# A two-helix minibinder against a bacterial mRNA interferase

The chosen site on this bacterial mRNA interferase posed a problem of mixed chemistry. Lysines and arginines lay among glutamates, small polar residues and exposed phenylalanines, so a binder had to accommodate both charged and nonpolar surface. All structures and outcomes below were computed, and none came from an experiment.

Target sequence: MKRGDIYLVDFEPSVGAEIKKQRPALIISCNEANKHLKTVMAIPFSSKVERVFPFEVFVKKNDSRLDYDSKLKIPQMRAVDKSRLKRYIGTLGNDILEQVEDAIKIHLAID

Starting binder: NQEVRRKIAAAKRRLARLERRAKRLFKQINESVEKAPFDFEVFGQLSQTEDDSDDVDQEIRHYEKKLKRLEAEEAAQ

A model of the two together, with the target as the first chain:
Amino acid sequence: MKRGDIYLVDFEPSVGAEIKKQRPALIISCNEANKHLKTVMAIPFSSKVERVFPFEVFVKKNDSRLDYDSKLKIPQMRAVDKSRLKRYIGTLGNDILEQVEDAIKIHLAID
Amino acid sequence: NQEVRRKIAAAKRRLARLERRAKRLFKQINESVEKAPFDFEVFGQLSQTEDDSDDVDQEIRHYEKKLKRLEAEEAAQ
Repeated sequence: MKRGDIYLVDFEPSVGAEIKKQRPALIISCNEANKHLKTVMAIPFSSKVERVFPFEVFVKKNDSRLDYDSKLKIPQMRAVDKSRLKRYIGTLGNDILEQVEDAIKIHLAID
Repeated sequence: NQEVRRKIAAAKRRLARLERRAKRLFKQINESVEKAPFDFEVFGQLSQTEDDSDDVDQEIRHYEKKLKRLEAEEAAQ
């Protein structure tokens, strides 16, 4: 699994307002961390794209290989154990990854 | 046969409830989008509604697959 990959991720068990069930998610942690750690950082997708905030990223279905246009919900980024990754779906291109980086900076108040 | 038919009826009822809930959640999303300029309280509610809607969509897909399997089992009688 590499930075930019999309996997179906099992988020159960979860608490409170945490993402539940299974969701497609983008792996955003760097490849050295992905190689050596037991966890990765994942950002879940949502198919609900009526509003896309600056800390979210719209992704066309053809770019993600998902069934629908979708968005990445950066505020719901979390570390997940690699065992939660169930199925490879696709890989995002660098132009979209740059938008994700910008959205992360906005959410984390990084200049 | 009769057990399979009972399972089909239950799955159909569950699917119908999920589809109604999905429609209500989608309406809530659209109302939130139209109602106000950016507001963190509105964002929080919208984000939770989106998550609930995604969850319901997954349950719908689950029950659609279950119904298809049960109907194939019934037809094999």

In the starting model, the binder's first helix rested against target Lys48, Glu50 and Phe53. Its second helix brought Phe43 to target Phe53 and Phe55, and a run of acidic residues to the target's basic side chains. A script chose the mutations, always in the binder, and each design was compared with the parent sequence, meaning the best one up to that point.

## The flanks of the interface

Design 1 changed proline 37 to glutamate and aspartate 55 to tryptophan. According to the prediction, it bound far better than the parent sequence. Pro37 had made no steady contact, whereas Glu37 formed a salt bridge with target Arg51. Trp55 gave up the aspartate's salt bridge with target Arg23 but still packed on target Lys21, whose long aliphatic stem can suit an indole ring. Either mutation could have driven the gain, and both were carried forward.

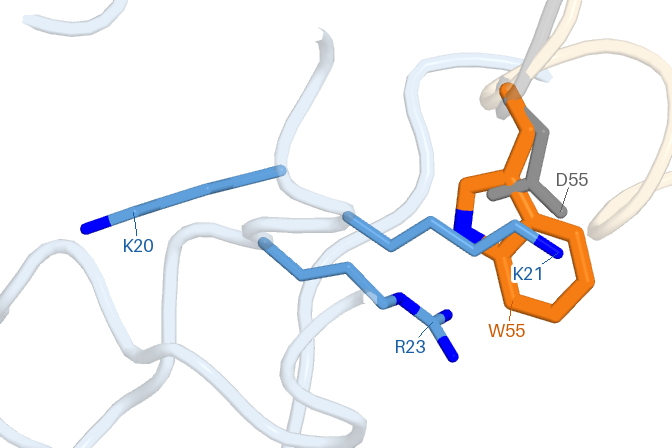
Aspartate 55 to tryptophan near target Lys20, Lys21 and Arg23, with the old side chain gray, the new one orange and target residues blue. Each close-up shows one of several predicted models, with close polar atoms joined by dashes; the text goes by what most predictions agree on, which may be fewer bonds.

Design 2 changed arginine 17 to serine, phenylalanine 40 to tryptophan and arginine 61 to leucine. Its predicted binding trailed that of the parent sequence by a wide margin. Arg17 had lacked a steady contact, Phe40 had lain against target Phe55, and Arg61 had grazed target Tyr68. The variant could not be placed reliably on the target, leaving the cause open.

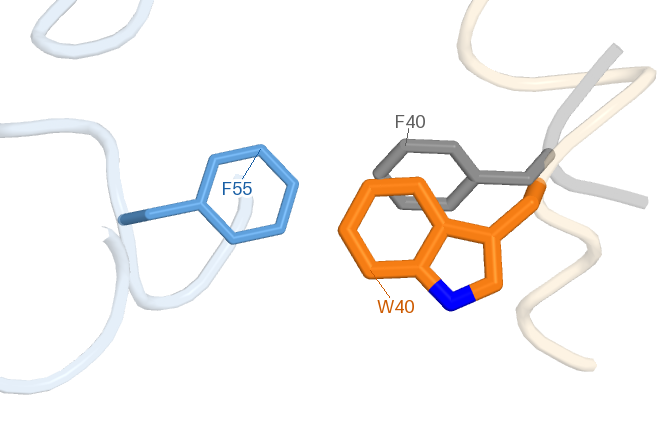
Phenylalanine 40 to tryptophan, with target Phe55.

## The binder's first helix and the turn

Design 3 changed arginine 17 to serine, valine 33 to isoleucine and glutamate 74 to leucine. The model's call was that binding went up. Val33 had packed on target Arg51; the larger Ile33 reached target Glu50 as well, as did the binder's Phe26. Positions 17 and 74 stayed out of steady contact, so fuller packing at 33 was a plausible, unproven explanation. This became the parent sequence.

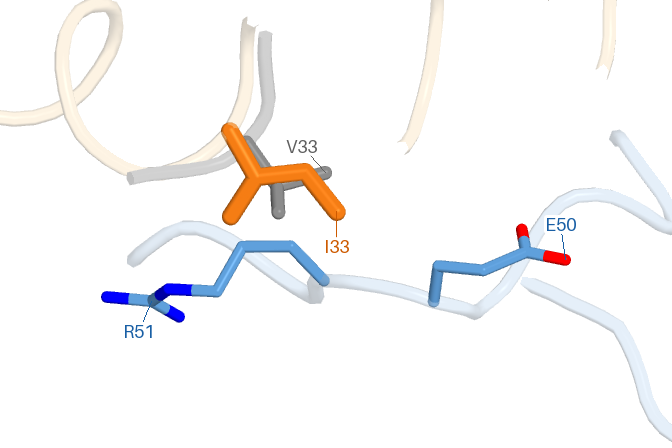
Valine 33 to isoleucine, with target Glu50 and Arg51.

Design 4 changed phenylalanine 26 to methionine and isoleucine 33 to leucine. By the model's account, these mutations likely diminished binding greatly. Leu33 kept the isoleucine's partners, while Met26 shifted from target Glu50 to target Lys48. Binder Ile29 lost target Glu50, Ala36 lost target Phe53, and Ser47 lost its hydrogen bond to target Gln76. The new shapes may have reseated the helices.

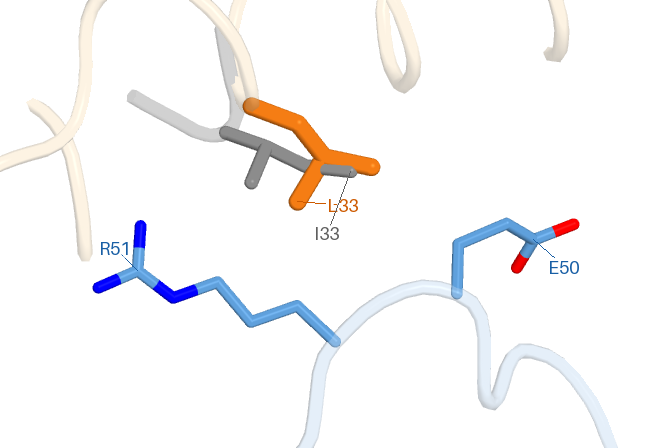
Isoleucine 33 to leucine, with target Glu50 and Arg51.

Design 5 changed phenylalanine 26 to serine, glutamate 34 to proline and phenylalanine 40 to tryptophan. It was predicted to bind better than the parent sequence, and replaced it. Ser26 gave up the packing on target Glu50, Pro34 made no steady contact, and Trp40 remained on target Phe55, perhaps benefiting from its broader ring. With Ser17 and Trp40 both now tolerated, Leu61 became the leading suspect in design 2.

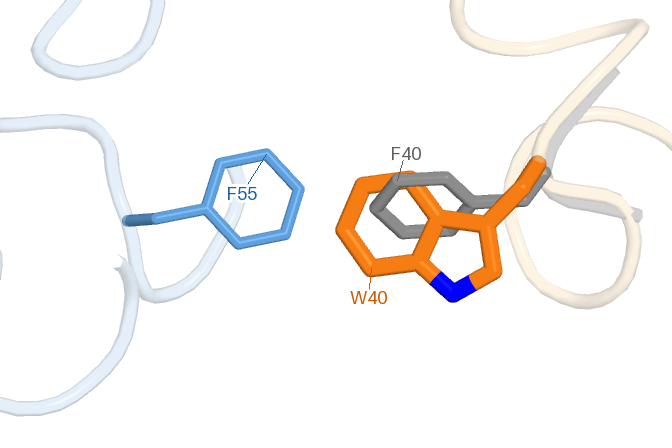
Phenylalanine 40 to tryptophan, with target Phe55.

Design 6 changed valine 4 to isoleucine, glutamate 19 to glutamine and lysine 27 to arginine. Its computed binding resembled that of the parent sequence, which was retained. None of these conservative mutations involved a steady target contact, before or after.

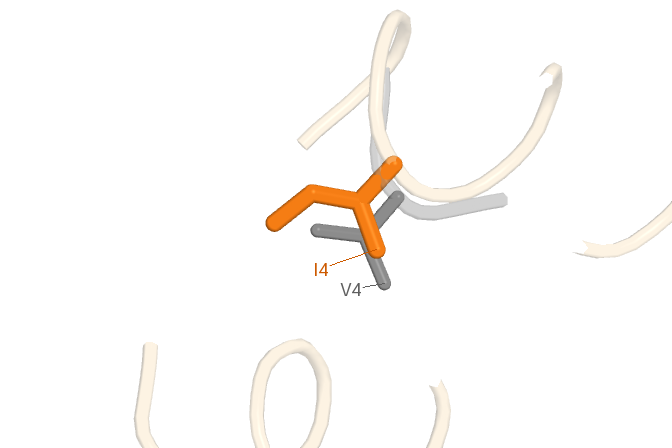
Valine 4 to isoleucine, with no target residue close enough to draw.

## The binder's second helix and outlying positions

Design 7 changed serine 53 to aspartate, glutamate 59 to alanine and arginine 61 to proline. Predicted binding was sharply down. Asp53 exchanged the serine's hydrogen bond to target Lys48 for a salt bridge, Ala59 nearly lost the packing on target Ile19, and Pro61 no longer brushed target Tyr68. Proline lacks the backbone NH that a helix needs, so distortion may have outweighed both the salt bridge and the new contacts of binder Tyr63 with target Glu18 and Ile19.

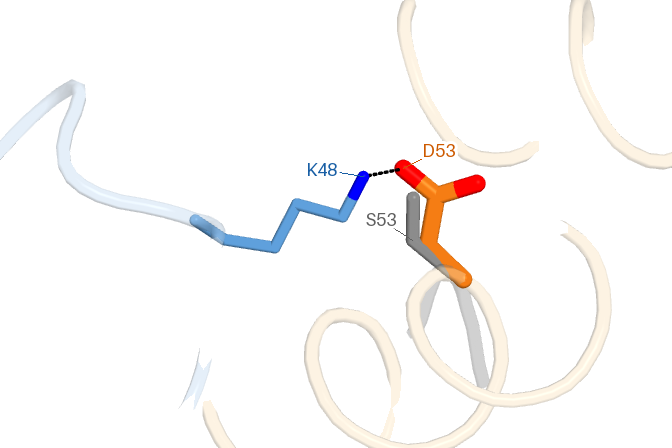
Serine 53 to aspartate, with target Lys48.

Design 8 changed asparagine 30 to lysine, aspartate 54 to leucine and glutamate 59 to arginine. The model suggested that this likely weakened binding. Asp54 had hydrogen-bonded to target Ser46 and Ser47, including the latter's backbone. Leucine's side chain cannot do so, and it packed on target Arg23 instead. Lys30 and Arg59 kept their predecessors' contacts, pointing toward position 54, although binder Ile29 also lost its packing.

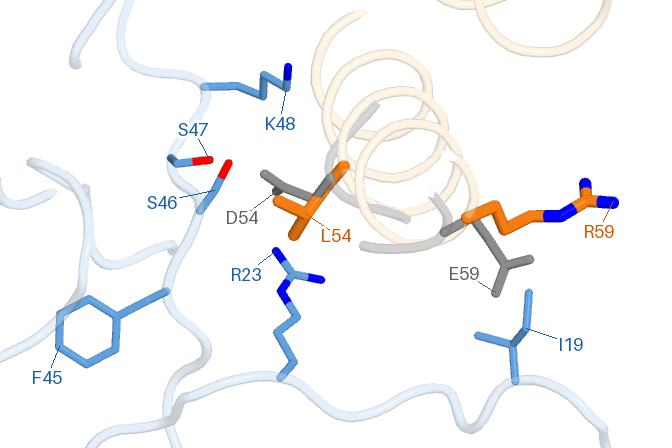
Aspartate 54 to leucine and glutamate 59 to arginine, with target Ile19, Arg23, Ser46 and Ser47.

Design 9 changed glutamine 2 to glutamate and glutamate 64 to lysine. According to the prediction, it bound about as well as the parent sequence, which stood. Neither position engaged the target steadily, probably leaving the altered charges with little to act on.

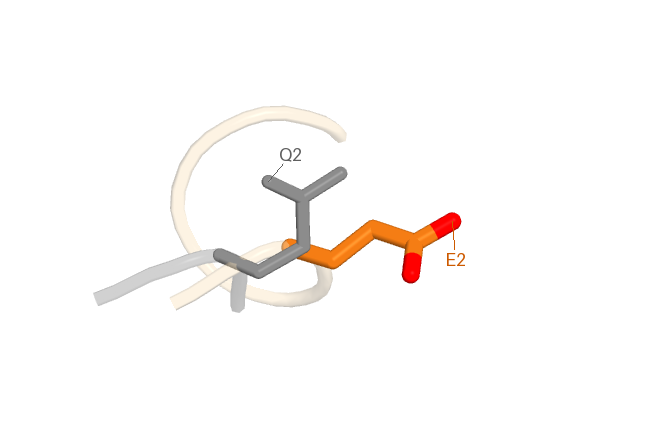
Glutamine 2 to glutamate, with no target residue within drawing range.

Design 10 changed valine 4 to isoleucine and glutamate 19 to glutamine. Modelled binding roughly matched that of the parent sequence. Both positions again stayed clear of the target, and the comparison with design 6 suggested that Arg27 had mattered little.

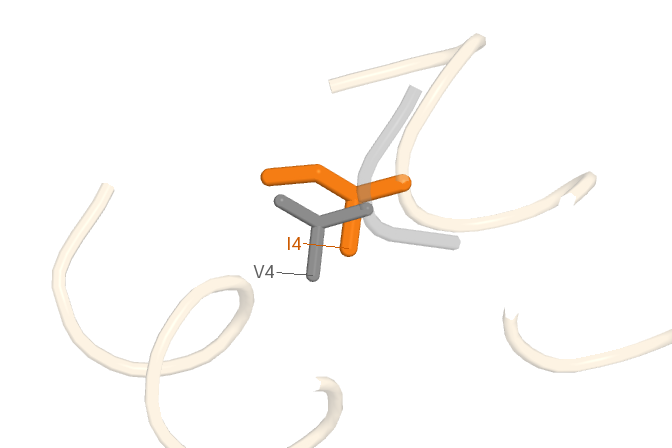
Valine 4 to isoleucine, with no target residue nearby to show.

## The center of the interface

Design 11 changed asparagine 30 to glutamine, serine 47 to glutamate and glutamine 58 to tyrosine. The predicted call was a steep fall in binding. Binder Ser47 had hydrogen-bonded to target Lys73 and Gln76. Glu47 kept the backbone bond to Lys73 but lost those side-chain bonds and put a negative charge near target Glu56. Tyr58 dropped the glutamine's bond to the backbone of target Gln22. A new hydrogen bond from Gln30 to target Glu50 apparently did not compensate.

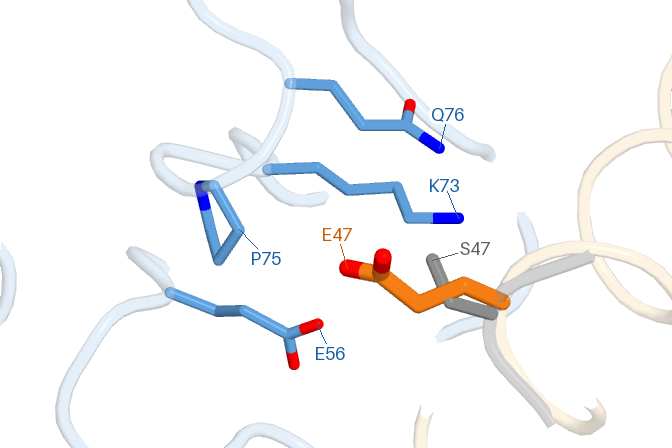
Serine 47 to glutamate, with target Glu56, Lys73 and Gln76.

Design 12 changed phenylalanine 43 to tryptophan, glutamate 50 to aspartate and glutamine 58 to glutamate. Judging by the model, binding likely suffered badly. No dependable bound arrangement emerged. In the parent sequence, binder Phe43 spanned target Phe53 and Phe55, binder Glu50 formed salt bridges with target Lys71 and Lys73, and Gln58 bonded to the target backbone. Aspartate may have been too short for the lysines, or tryptophan too bulky.

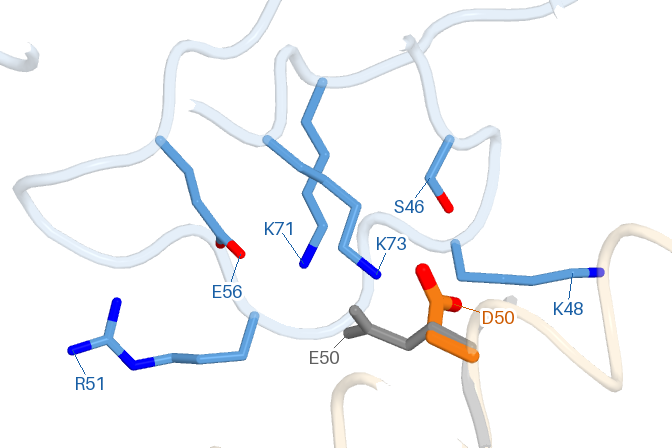
Glutamate 50 to aspartate, with the variant laid onto the earlier design's pose near target Lys48, Glu56, Lys71 and Lys73.

Design 13 changed isoleucine 29 to phenylalanine, glutamate 50 to aspartate and glutamine 58 to arginine. It was predicted to bind far worse than the parent sequence. Ile29 had packed on target Lys48 and Glu50, but the new contacts could not be read because the placement was uncertain. Sharing Asp50 with design 12 suggested that reach mattered, although both designs also lost Gln58.

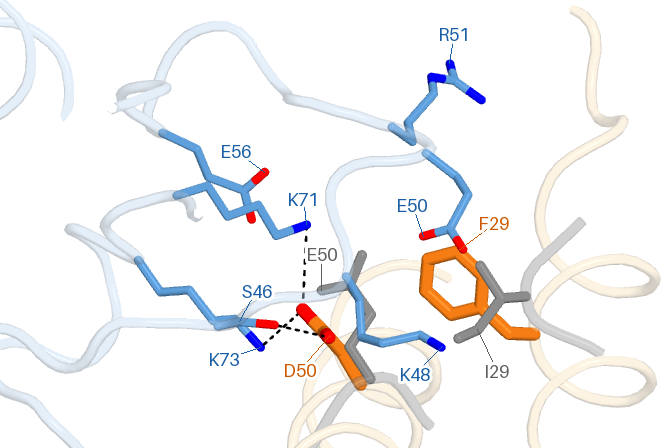
Glutamate 50 to aspartate and isoleucine 29 to phenylalanine, with target Lys48, Glu50, Lys71 and Lys73.

Design 14 changed aspartate 54 to glutamine, glutamate 59 to methionine and histidine 62 to leucine. Its expected binding fell short of the parent sequence's. Gln54 kept hydrogen bonds to target Ser46 and the backbone of target Ser47, but lost that serine's side chain and the packing on target Lys48. Met59 and Leu62 both let go of target Ile19, so greater hydrophobicity had not produced better packing.

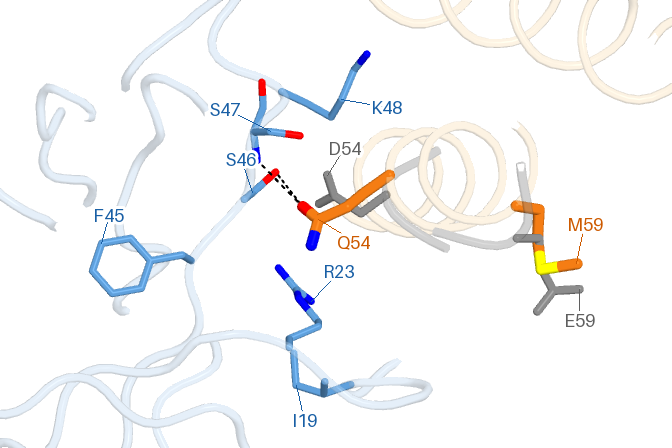
Aspartate 54 to glutamine and glutamate 59 to methionine, with target Ile19, Ser46, Ser47 and Lys48.

Design 15 changed phenylalanine 43 to proline, leucine 46 to arginine and glutamate 50 to lysine. The computed verdict was that binding went far down. The model found no trustworthy pose. The mutations removed nonpolar side chains that had covered target Phe53, put proline in a helix, and reversed the charge that had paired with target Lys71 and Lys73; any might have sufficed.

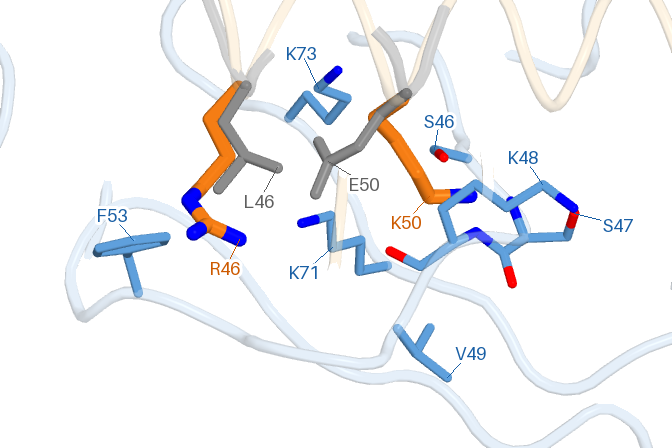
Glutamate 50 to lysine and leucine 46 to arginine, with the variant overlaid on the earlier design's pose near target Phe53, Lys71 and Lys73.

Design 16 changed phenylalanine 43 to leucine, aspartate 54 to histidine and aspartate 57 to phenylalanine. From what the model indicated, this likely cut binding severely. The binding mode was again unresolved. Gone were the ring against the target's phenylalanines, the carboxylate at its serines and the salt bridge from Asp57 to target Lys48, and their effects could not be separated.

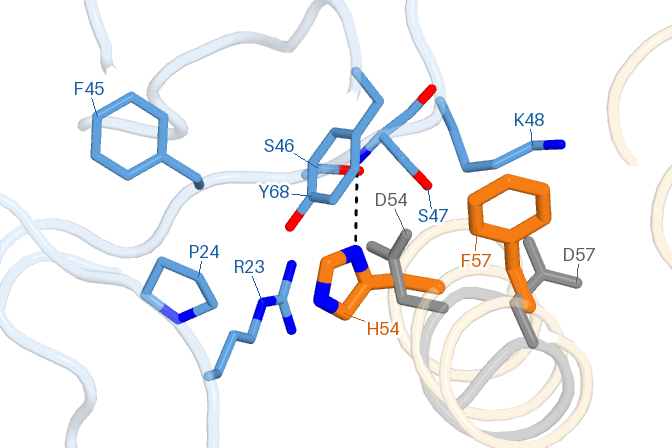
Aspartate 54 to histidine and aspartate 57 to phenylalanine, with target Ser46, Ser47 and Lys48.

## Along the binder's helices

Design 17 changed valine 4 to isoleucine, valine 42 to alanine and valine 56 to alanine. According to the prediction, it bound better than the parent sequence, and all three mutations were kept. None touched the target steadily, so direct contacts did not explain the result. Elsewhere, binder Glu37 gained packing on target Arg51, and His62 packed on and hydrogen-bonded to target Glu18. Ile4 had appeared in neutral designs, so the alanines, which favor helices more than valine does, may have steadied the second helix.

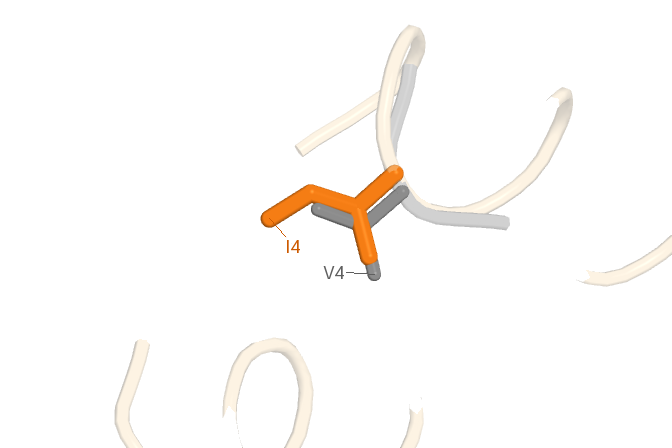
Valine 4 to isoleucine, with no target residue near enough to include.

Design 18 changed phenylalanine 43 to lysine, leucine 46 to phenylalanine and aspartate 54 to serine. Its predicted binding lagged far behind that of the parent sequence. The binder sat differently, and neither Lys43 nor Phe46 held the target's phenylalanines. Ser54 still hydrogen-bonded to target Ser47 but left target Ser46 and Lys48 for Tyr68. The ring at 46 seemingly could not stand in for the one at 43.

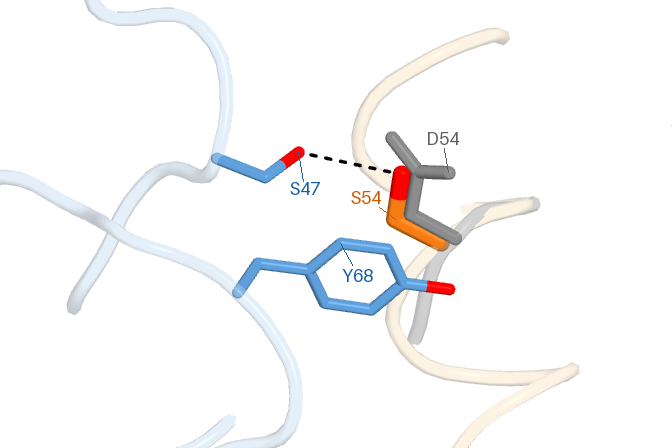
Aspartate 54 to serine, with the old binder laid onto the new pose near target Ser47 and Tyr68.

Design 19 changed asparagine 30 to aspartate, glutamate 50 to glutamine and serine 53 to asparagine. The model called binding much weaker. Binder Gln50 escaped the like charge of target Glu56 but kept only a hydrogen bond to target Lys71 in place of the salt bridges. Asp30 brought its own negative charge near target Glu50, and Asn53 lost the hydrogen bond to target Lys48. Each could have contributed.

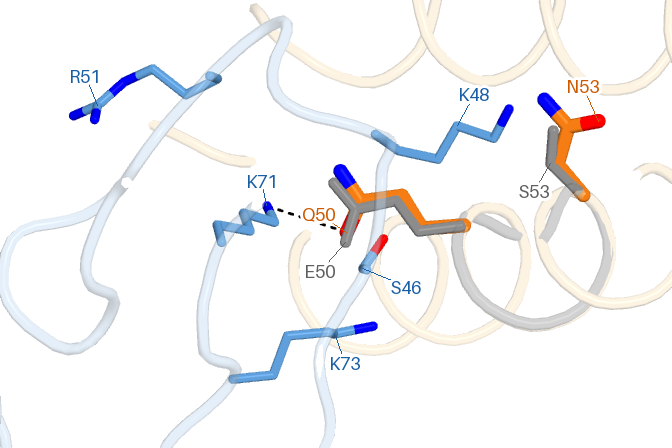
Glutamate 50 to glutamine and serine 53 to asparagine, with target Lys48, Lys71 and Lys73.

## What the target favored

Design 17, which accumulated the mutations of designs 1, 3 and 5, was the best overall. It was predicted to bind far better than the start, with a confidently modelled interface.

Final binder: NQEIRRKIAAAKRRLASLERRAKRLSKQINESIPKAEFDWEAFGQLSQTEDDSDWADQEIRHYEKKLKRLEAELAAQ

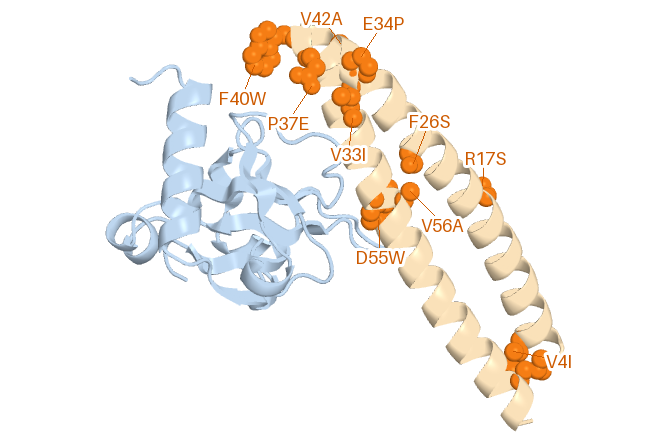
The final complex, with the target pale blue, the binder pale orange and side chains that differ from the start as orange spheres.

Although mutations always came in groups, the predictions favored a consistent layout. The target's Phe53 and Phe55 were best covered by binder Trp40, Phe43 and Leu46. Binder Ile29 and Ile33 packed along target Lys48, Glu50 and Arg51, with Glu37 pairing with that arginine. At the other flank, binder Trp55 lay over target Ile19 to Lys21, while His62 and Lys66 met target Glu18.

In the center, the predictions favored acids of the original length: binder Glu50 for target Lys71 and Lys73, Asp51 for target Arg23 and Lys73, Asp54 for the target's serines, and Asp57 for target Lys48. Neutral hydrogen-bonding side chains at binder Ser47, Ser53 and Gln58 completed the network.

The predictions argued against replacing binder Phe43, Glu50 or Asp54, adding acids beside target Glu50 or Glu56, and placing proline within the second helix.